Designing a minibinder against a DUF5063 domain-containing protein

A tryptophan in a helix near the start of the target's chain is the most distinctive residue of this site. Glutamates, a lysine and a glutamine follow it along the helix, and nearby strands and loops add acidic side chains and an isoleucine. The target is a DUF5063 domain-containing protein from Terriglobia, and the sequence used may be just one domain of it. Nothing was tested in the laboratory: all structures and effects on binding are model predictions.

Target sequence: MEKKEDVWEFEKLEQQLHSFLDEMSELSRKKPNDPVNKFKLKFVNTTLDKLNRLLADYRPFEDFQQFDVDTLPSNSDVVLILAQYIAAGHRFRTDNTAEDDEDNWCWIVRGKTSDLIAGDPDAFKYSSEKNK

Starting design: DDDDDDALDEAFLKFRLLAFAARFKNISLRRDGDGFTITLTASADGVTLTYTLTLSADDMDNREAYEYLNEQVREIRREFRELKRANR

The starting design was an 88-residue minibinder that met the target with two helices. Its first helix lay against the target's Lys12, Gln15 and Ile117. On its second, Tyr66 rested on the target's Trp8, Asn70 hydrogen-bonded to a loop backbone, and a row of arginines faced the region around the target's Glu102. All substitutions below were in the binder, and each candidate was built from the current lead and compared with it.

1. Phe15His and Arg23Lys, both in the first helix, greatly improved predicted binding. Neither original residue had held a steady contact. The binder now took a different pose, in which its His15 hydrogen-bonded to the target's Glu14 and packed against Glu14, Gln15, His18 and Phe124. Its Lys23 reached the target's Asp103 with a salt bridge and a backbone hydrogen bond. Histidine offers both a flat ring and polar nitrogens, which plausibly suited this mixed surface, but the gain belonged to the pair and the new pose together. This candidate became the current lead.

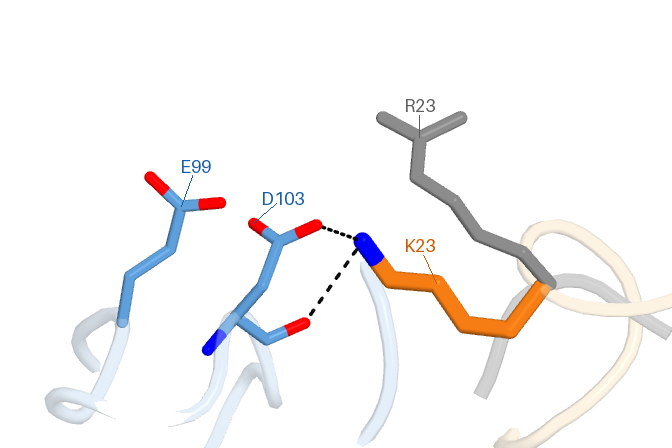
Arg23Lys near the target's Glu99 and Asp103, with the old binder laid onto the new pose, the old side chain in gray, the new one in orange and target residues in blue. Dashes in these pictures mark polar contacts in a single prediction; the text goes by what most predictions agree on, which may be fewer bonds.

2. With Arg16Ile and Arg81Gln, predicted binding was sharply reduced. In the first helix, Arg16 had linked two parts of the target through a salt bridge to Glu11 and a hydrogen bond to the Ile117 backbone. In the second, Arg81 had bonded to the backbone of the target's Glu102. Neither replacement kept a steady contact. Isoleucine has no polar group and glutamine is shorter and uncharged, which probably left both ill suited to these acidic surroundings.

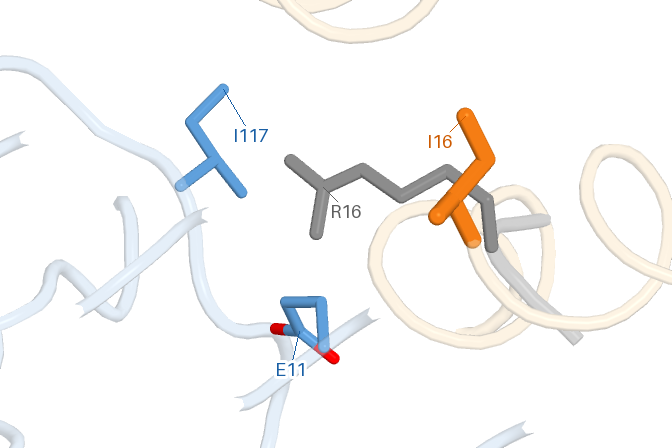
Arg16Ile beside the target's Glu11 and Ile117.

3. Asp6Glu and Arg81Lys left predicted binding essentially unchanged. Asp6, in the binder's opening loop, had formed a salt bridge with the target's Lys12, whereas Glu6 only grazed the target's Gln16. Lys81 preserved the hydrogen bond to the target's Glu102 backbone. This suggested that the loop's salt bridge mattered little and that either long basic residue could serve at position 81. The current lead was retained.

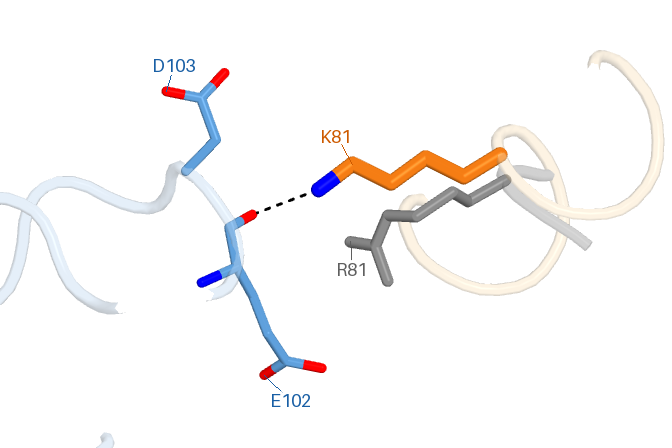
Arg81Lys beside the target's Glu102 and Asp103.

4. Ala19Leu together with Arg74Ile reduced predicted binding by a wide margin. The model could not place this candidate with confidence, so its new contacts were unknown. In the current lead, the first helix's Ala19 sat against the target's Phe124, while the second helix's Arg74 formed salt bridges with the target's Asp100 and Glu102 and lay across Asp115 and Ile117. Crowding by leucine and the loss of a charge among acidic residues were both plausible causes.

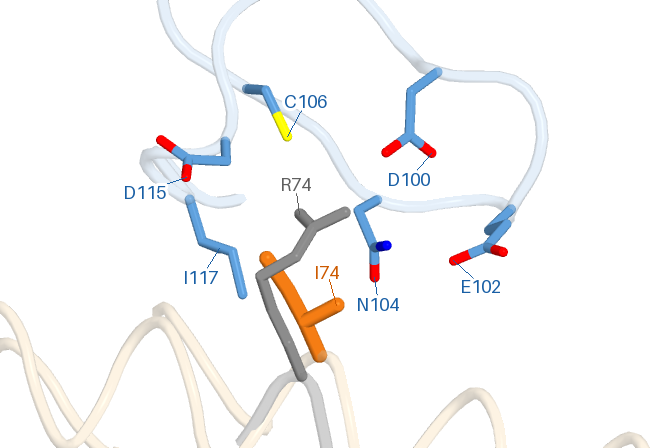
Arg74Ile among the target's Asp100, Glu102, Asn104, Cys106, Asp115 and Ile117.

5. Phe12Tyr and Tyr66Ile reduced predicted binding. Phe12, in the first helix, had packed against the target's Trp8 and Gln15, but tyrosine settled against Glu11 and Lys12 instead. Across the binder, Ile66 still touched the target's Trp8 but lacked the old tyrosine's contact with Glu11. The tryptophan was thus left without either aromatic partner, a likely cost, although the two substitutions could not be separated.

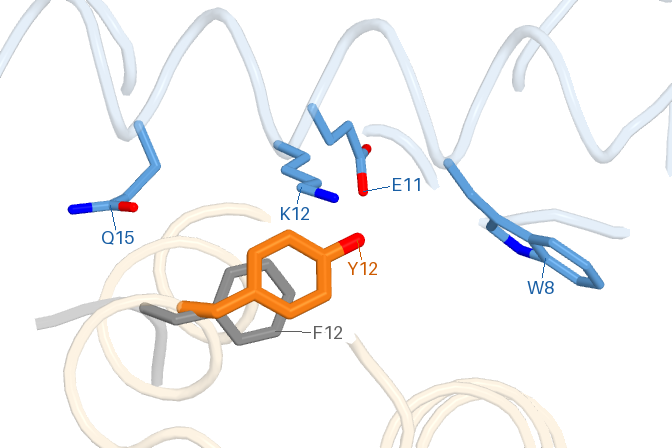
Phe12Tyr with the target's Trp8, Glu11, Lys12 and Gln15.

6. Asp34Ser and Asn62Glu improved predicted binding. Position 34, in a loop, held no steady contact before or after. In the second helix, Asn62 had only brushed the target's Trp8, while the longer, negative Glu62 packed against the target's Lys12 and formed a salt bridge with it. The binder's Asp9 also took over from Asp6 in pairing with that lysine, and its Phe12 moved from the target's Gln15 onto Glu11 and Lys12. Better complementing of the lysine was the likeliest explanation, though Asn62Glu was not tested alone. Both substitutions were carried into the new current lead.

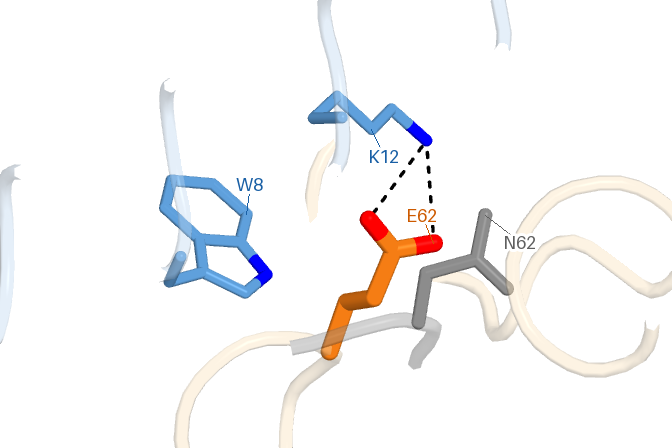
Asn62Glu next to the target's Trp8 and Lys12.

7. Phe12Val with Arg16Tyr brought a large reduction in predicted binding. The binder's Phe12 had covered the target's Trp8, Glu11 and Lys12, whereas the smaller valine met only Gln15. Tyr16 still leaned on the target's Glu11, but without the arginine's salt bridge or its bond to the Ile117 backbone. Moving the aromatic ring one turn along the helix apparently replaced neither residue's role.

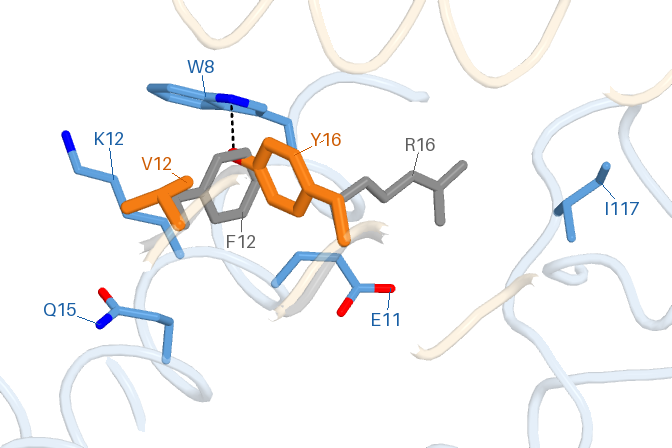
Phe12Val and Arg16Tyr with the target's Trp8, Glu11, Lys12, Gln15 and Ile117.

8. For Phe20Tyr and Asp59Glu, predicted binding was reduced. Tyr20, in the first helix, packed on the target's Ile117 just as phenylalanine had, and loop position 59 made no steady contact in either form. Elsewhere, the binder lost its Asp9 salt bridge to the target's Lys12 and its Tyr66 hydrogen bond to the target's Glu11. Contacts at the substituted positions did not explain the result, and the current lead stood.

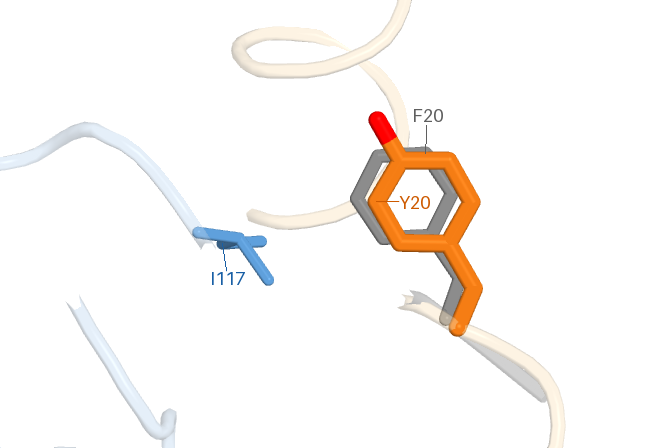
Phe20Tyr against the target's Ile117.

9. Phe12Ser and Lys23Asp strongly reduced predicted binding. Serine gave up the ring's packing on the target's Trp8, Glu11 and Lys12 and made only slight contact with Gln15. At the other end of the same helix, Asp23 lost the salt bridge to the target's Asp103. Reversing a charge that faced an aspartate would be expected to cost something, as would removing so much nonpolar surface.

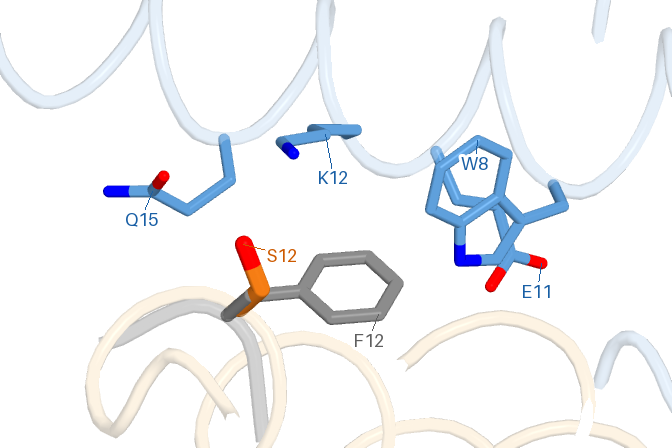
Phe12Ser with the target's Trp8, Glu11, Lys12 and Gln15.

10. Phe12Ala combined with Leu18Tyr gave much reduced predicted binding. Ala12 held no steady contact, and Tyr18, also in the first helix, lost the leucine's packing on the target's Phe124. The pose shifted: the binder's His15 left the target's Glu14, and its Lys23 paired with the target's Glu11 while coming close to the like-charged Arg93. Removing bulk at one position and adding it at another may have unseated the helix.

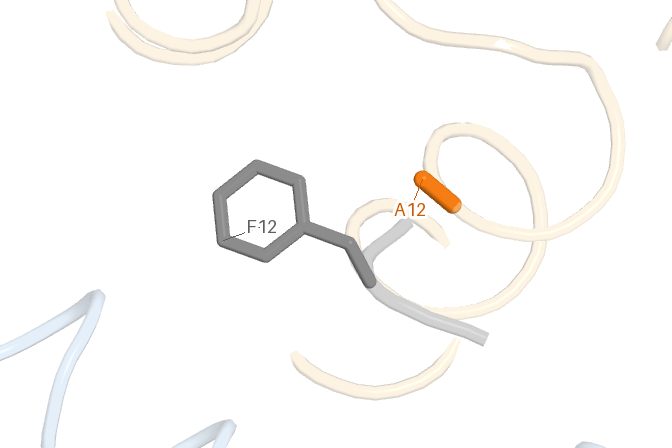
Phe12Ala, with the old binder laid onto the new pose and no target residue close enough to be drawn.

11. Phe12Gln and Leu18Phe lowered predicted binding substantially. Neither new side chain found a steady partner, so the packing on the target's Trp8 and Phe124 from these positions was gone. The pose moved again, separating the binder's His15 from the target's Glu14 and bringing its Arg16 near the positive charge of the target's Lys12. Glutamine seemed a poor stand-in for a ring, and phenylalanine's greasiness did not preserve the leucine's fit.

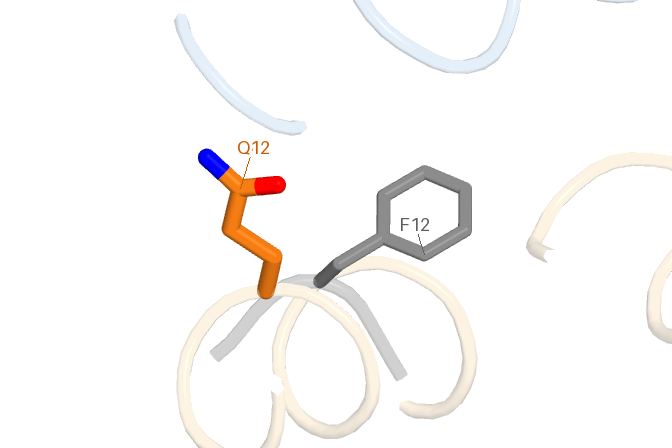
Phe12Gln, with the old binder laid onto the new pose and no target residue near enough to show.

12. After Ala19Leu and Arg77Lys, predicted binding was heavily reduced. Leu19 left the target's Phe124 and only skimmed Arg93 and the stretch from Ala118 to Asp120. In the shifted pose, the binder's His15 lost the target's Glu14 and Phe124. Lys77, in the second helix, kept the arginine's hydrogen bonds to the target's Asp103 backbone and Asn104, but its salt bridge went to Asp120 instead of Asp103. Together with candidate 4, this suggested little room at position 19, although leucine was never tried alone.

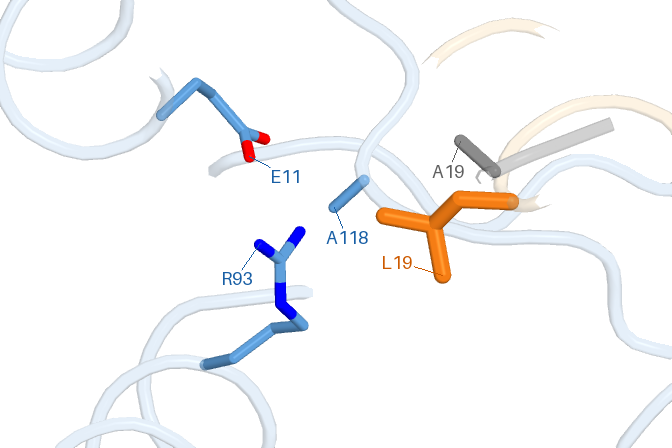
Ala19Leu near the target's Glu11, Arg93 and Ala118, with the old binder laid onto the new pose.

13. Asp9Ser and Lys23Arg resulted in reduced predicted binding. Serine, in the opening loop, gave up the salt bridge to the target's Lys12, and the binder's Glu62 no longer packed against that lysine. Arg23 kept the salt bridge to the target's Asp103 and added a bond to its backbone and a bridge to Glu99. Position 23 therefore gained contacts in a poorer candidate, which pointed tentatively to the losses around the target's Lys12.

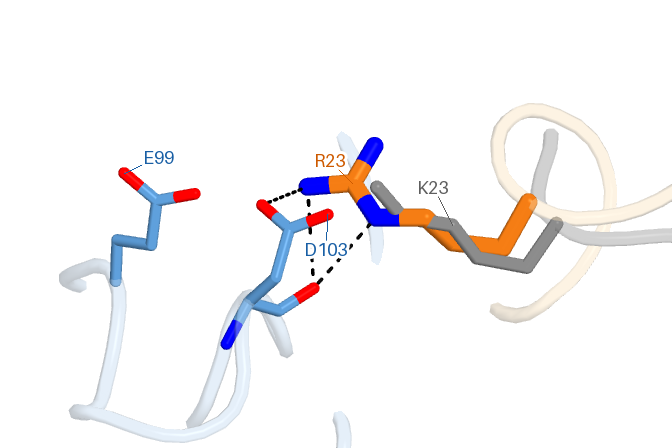
Lys23Arg beside the target's Glu99 and Asp103.

14. Arg16Phe and Arg78Lys cut predicted binding severely. Phe16 touched the target's Glu11 but could supply neither the salt bridge nor the hydrogen bond to the Ile117 backbone. Lys78, in the second helix, lost the arginine's packing and salt bridge with the target's Glu102, so keeping the charge did not keep the contact. The binder's Phe12 also slipped off the target's Trp8. Arginine's reach and broad hydrogen-bonding tip may have mattered at both positions.

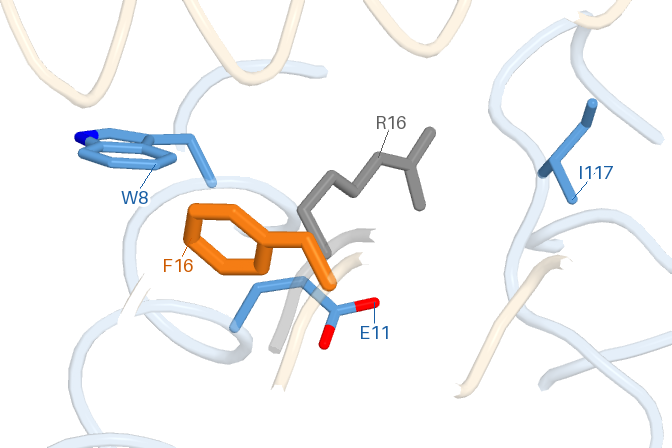
Arg16Phe with the target's Trp8, Glu11 and Ile117.

15. Arg16Gly paired with Lys23Pro produced a steep reduction in predicted binding. Neither held a steady contact, which removed these positions' links to the target's Glu11, Ile117 and Asp103. Glycine and proline also tend to destabilize helices, so the first helix itself may have suffered. New packing by the binder's Asn70 and Val73 on the target's Ile117 did not compensate.

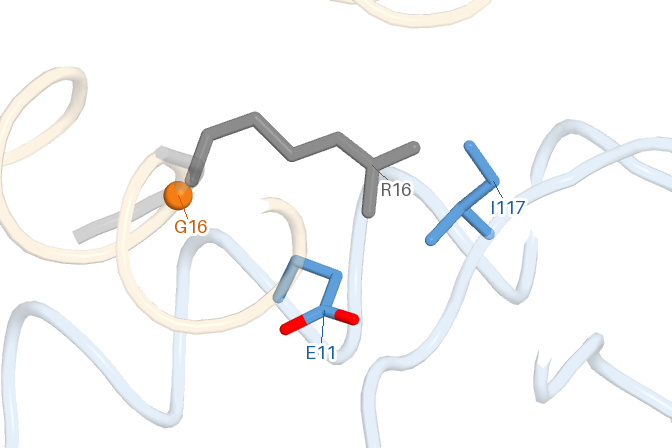
Arg16Gly near the target's Glu11 and Ile117.

16. With Leu18Gln and Asn70Asp, predicted binding was markedly reduced. Gln18 still packed on the target's Phe124. In the second helix, Asn70 had hydrogen-bonded to the backbone at the target's Asp115 and Ile117. Asp70 kept only the Ile117 bond and placed a negative charge near Asp115. Aspartate matches asparagine in shape but lacks its hydrogen-donating amide, a probable source of the loss, though the more polar residue at position 18 may have contributed.

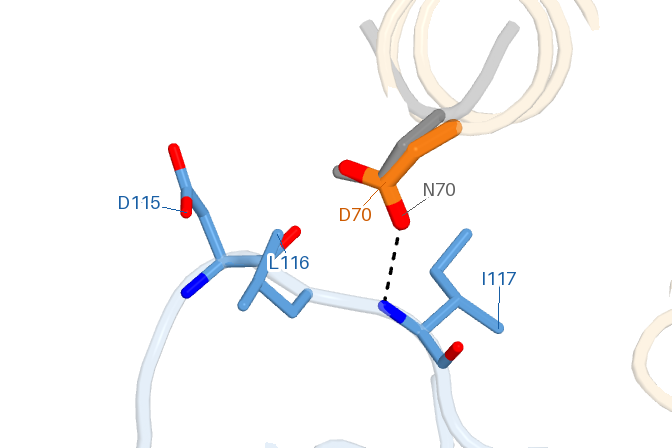
Asn70Asp against the target's Asp115, Leu116 and Ile117.

17. Phe12Glu and Glu62Asn reduced predicted binding. Glu12 lost the ring's packing and only lightly touched the target's Lys12 and Gln15, while Asn62 held no steady contact. The binder's Asp9 also parted from the lysine. A glutamate at position 12 thus did not recreate the salt bridge made from position 62. The contacts did not show why this loss was milder than several others involving Phe12.

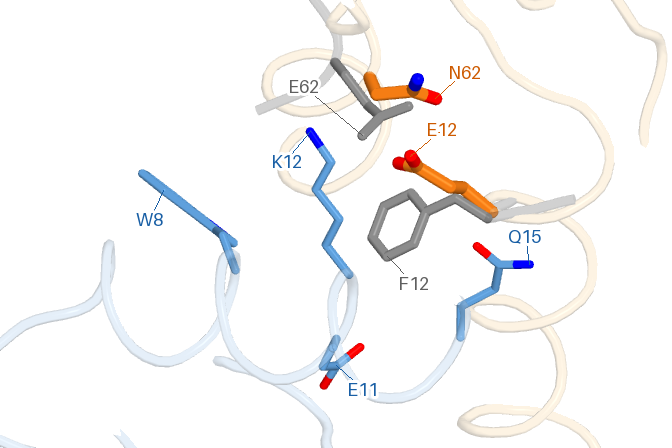
Phe12Glu and Glu62Asn with the target's Trp8, Glu11, Lys12 and Gln15.

18. Phe20Trp and Asn70Phe left predicted binding greatly reduced. Trp20 extended its packing from the target's Ile117 to Ala118. Phe70 lay on the target's Leu116 and Ile117 but could not make the asparagine's backbone hydrogen bonds. The pose shifted, and the binder's His15 came away from the target's Glu14. As in candidate 16, added packing on this loop appeared not to make up for lost hydrogen bonding, and the larger rings may also have crowded it.

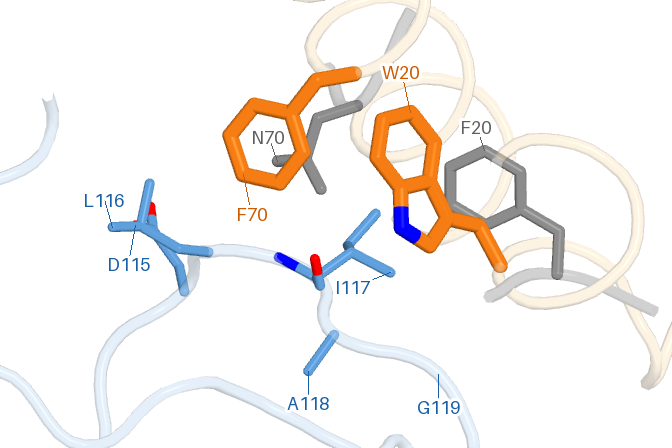
Asn70Phe and Phe20Trp along the target's loop from Asp115 to Gly119.

19. His15Glu with Glu62Asn caused a large drop in predicted binding. Glu15 lost the histidine's hydrogen bond to the target's Glu14 and its packing on Phe124, keeping only a faint touch on Gln15. Asn62 rested on the target's Trp8 instead of pairing with Lys12, and the binder's Arg16 lost its bond to the target's Ile117 backbone. An acid was probably unwelcome beside the target's Glu14, though reverting position 62 may have shared the blame.

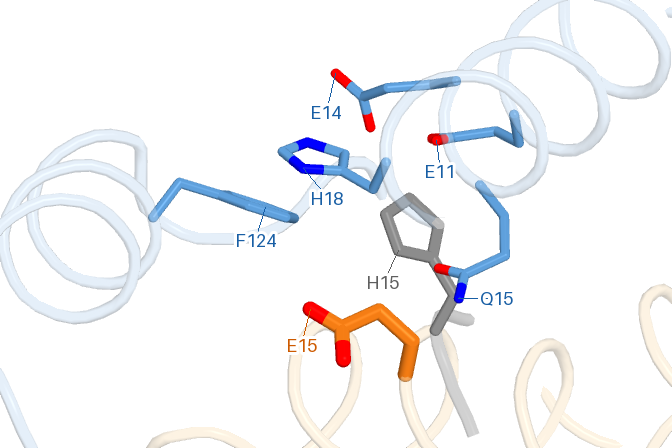
His15Glu with the target's Glu11, Glu14, Gln15, His18 and Phe124.

Candidate 6 was the best design overall, carrying Phe15His, Arg23Lys, Asp34Ser and Asn62Glu. Its predicted binding was far better than that of the starting design, and its interface was modelled with confidence.

Final design: DDDDDDALDEAFLKHRLLAFAAKFKNISLRRDGSGFTITLTASADGVTLTYTLTLSADDMDEREAYEYLNEQVREIRREFRELKRANR

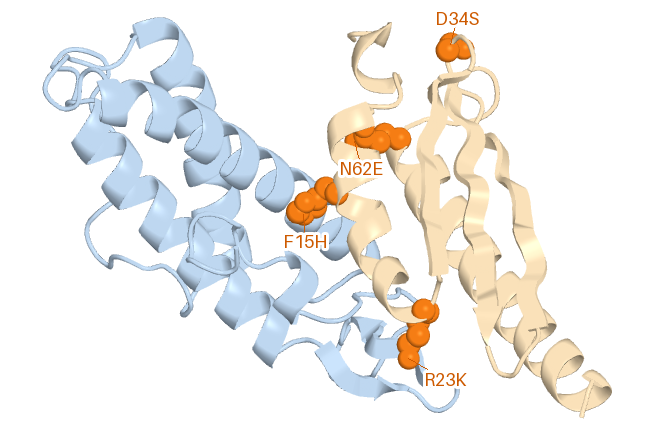
The whole final complex, with the target in pale blue, the binder in pale orange and the side chains that differ from the start as orange spheres.

Because substitutions came in pairs, the preferences at single positions remained inferences. Along the target's tryptophan-bearing helix, the predictions favored phenylalanine at binder position 12 and tyrosine at 66 to cover Trp8 and Glu11, with acidic residues at 9 and 62 to meet Lys12. They favored histidine at binder position 15 between the target's Glu14 and Phe124, with leucine at 18 and a small alanine at 19 against that same ring.

At the target's loop around Ile117, the predictions favored binder side chains that hydrogen-bond to the backbone, especially asparagine at 70 and arginine at 16, which also paired with the target's Glu11. Phenylalanine at 20 supplied the packing. The target's acidic patch of Asp100, Glu102 and Asp103 was best met by lysine at binder position 23 and arginines at 74, 77 and 78, with either basic residue apparently acceptable at 81. The predictions disfavored acids facing the target's acids, smaller or polar replacements for the binder's Phe12, extra bulk at 18 to 20, helix-breaking residues in the first helix, and any trade of the hydrogen bonds at 16 or 70 for hydrophobic contact alone.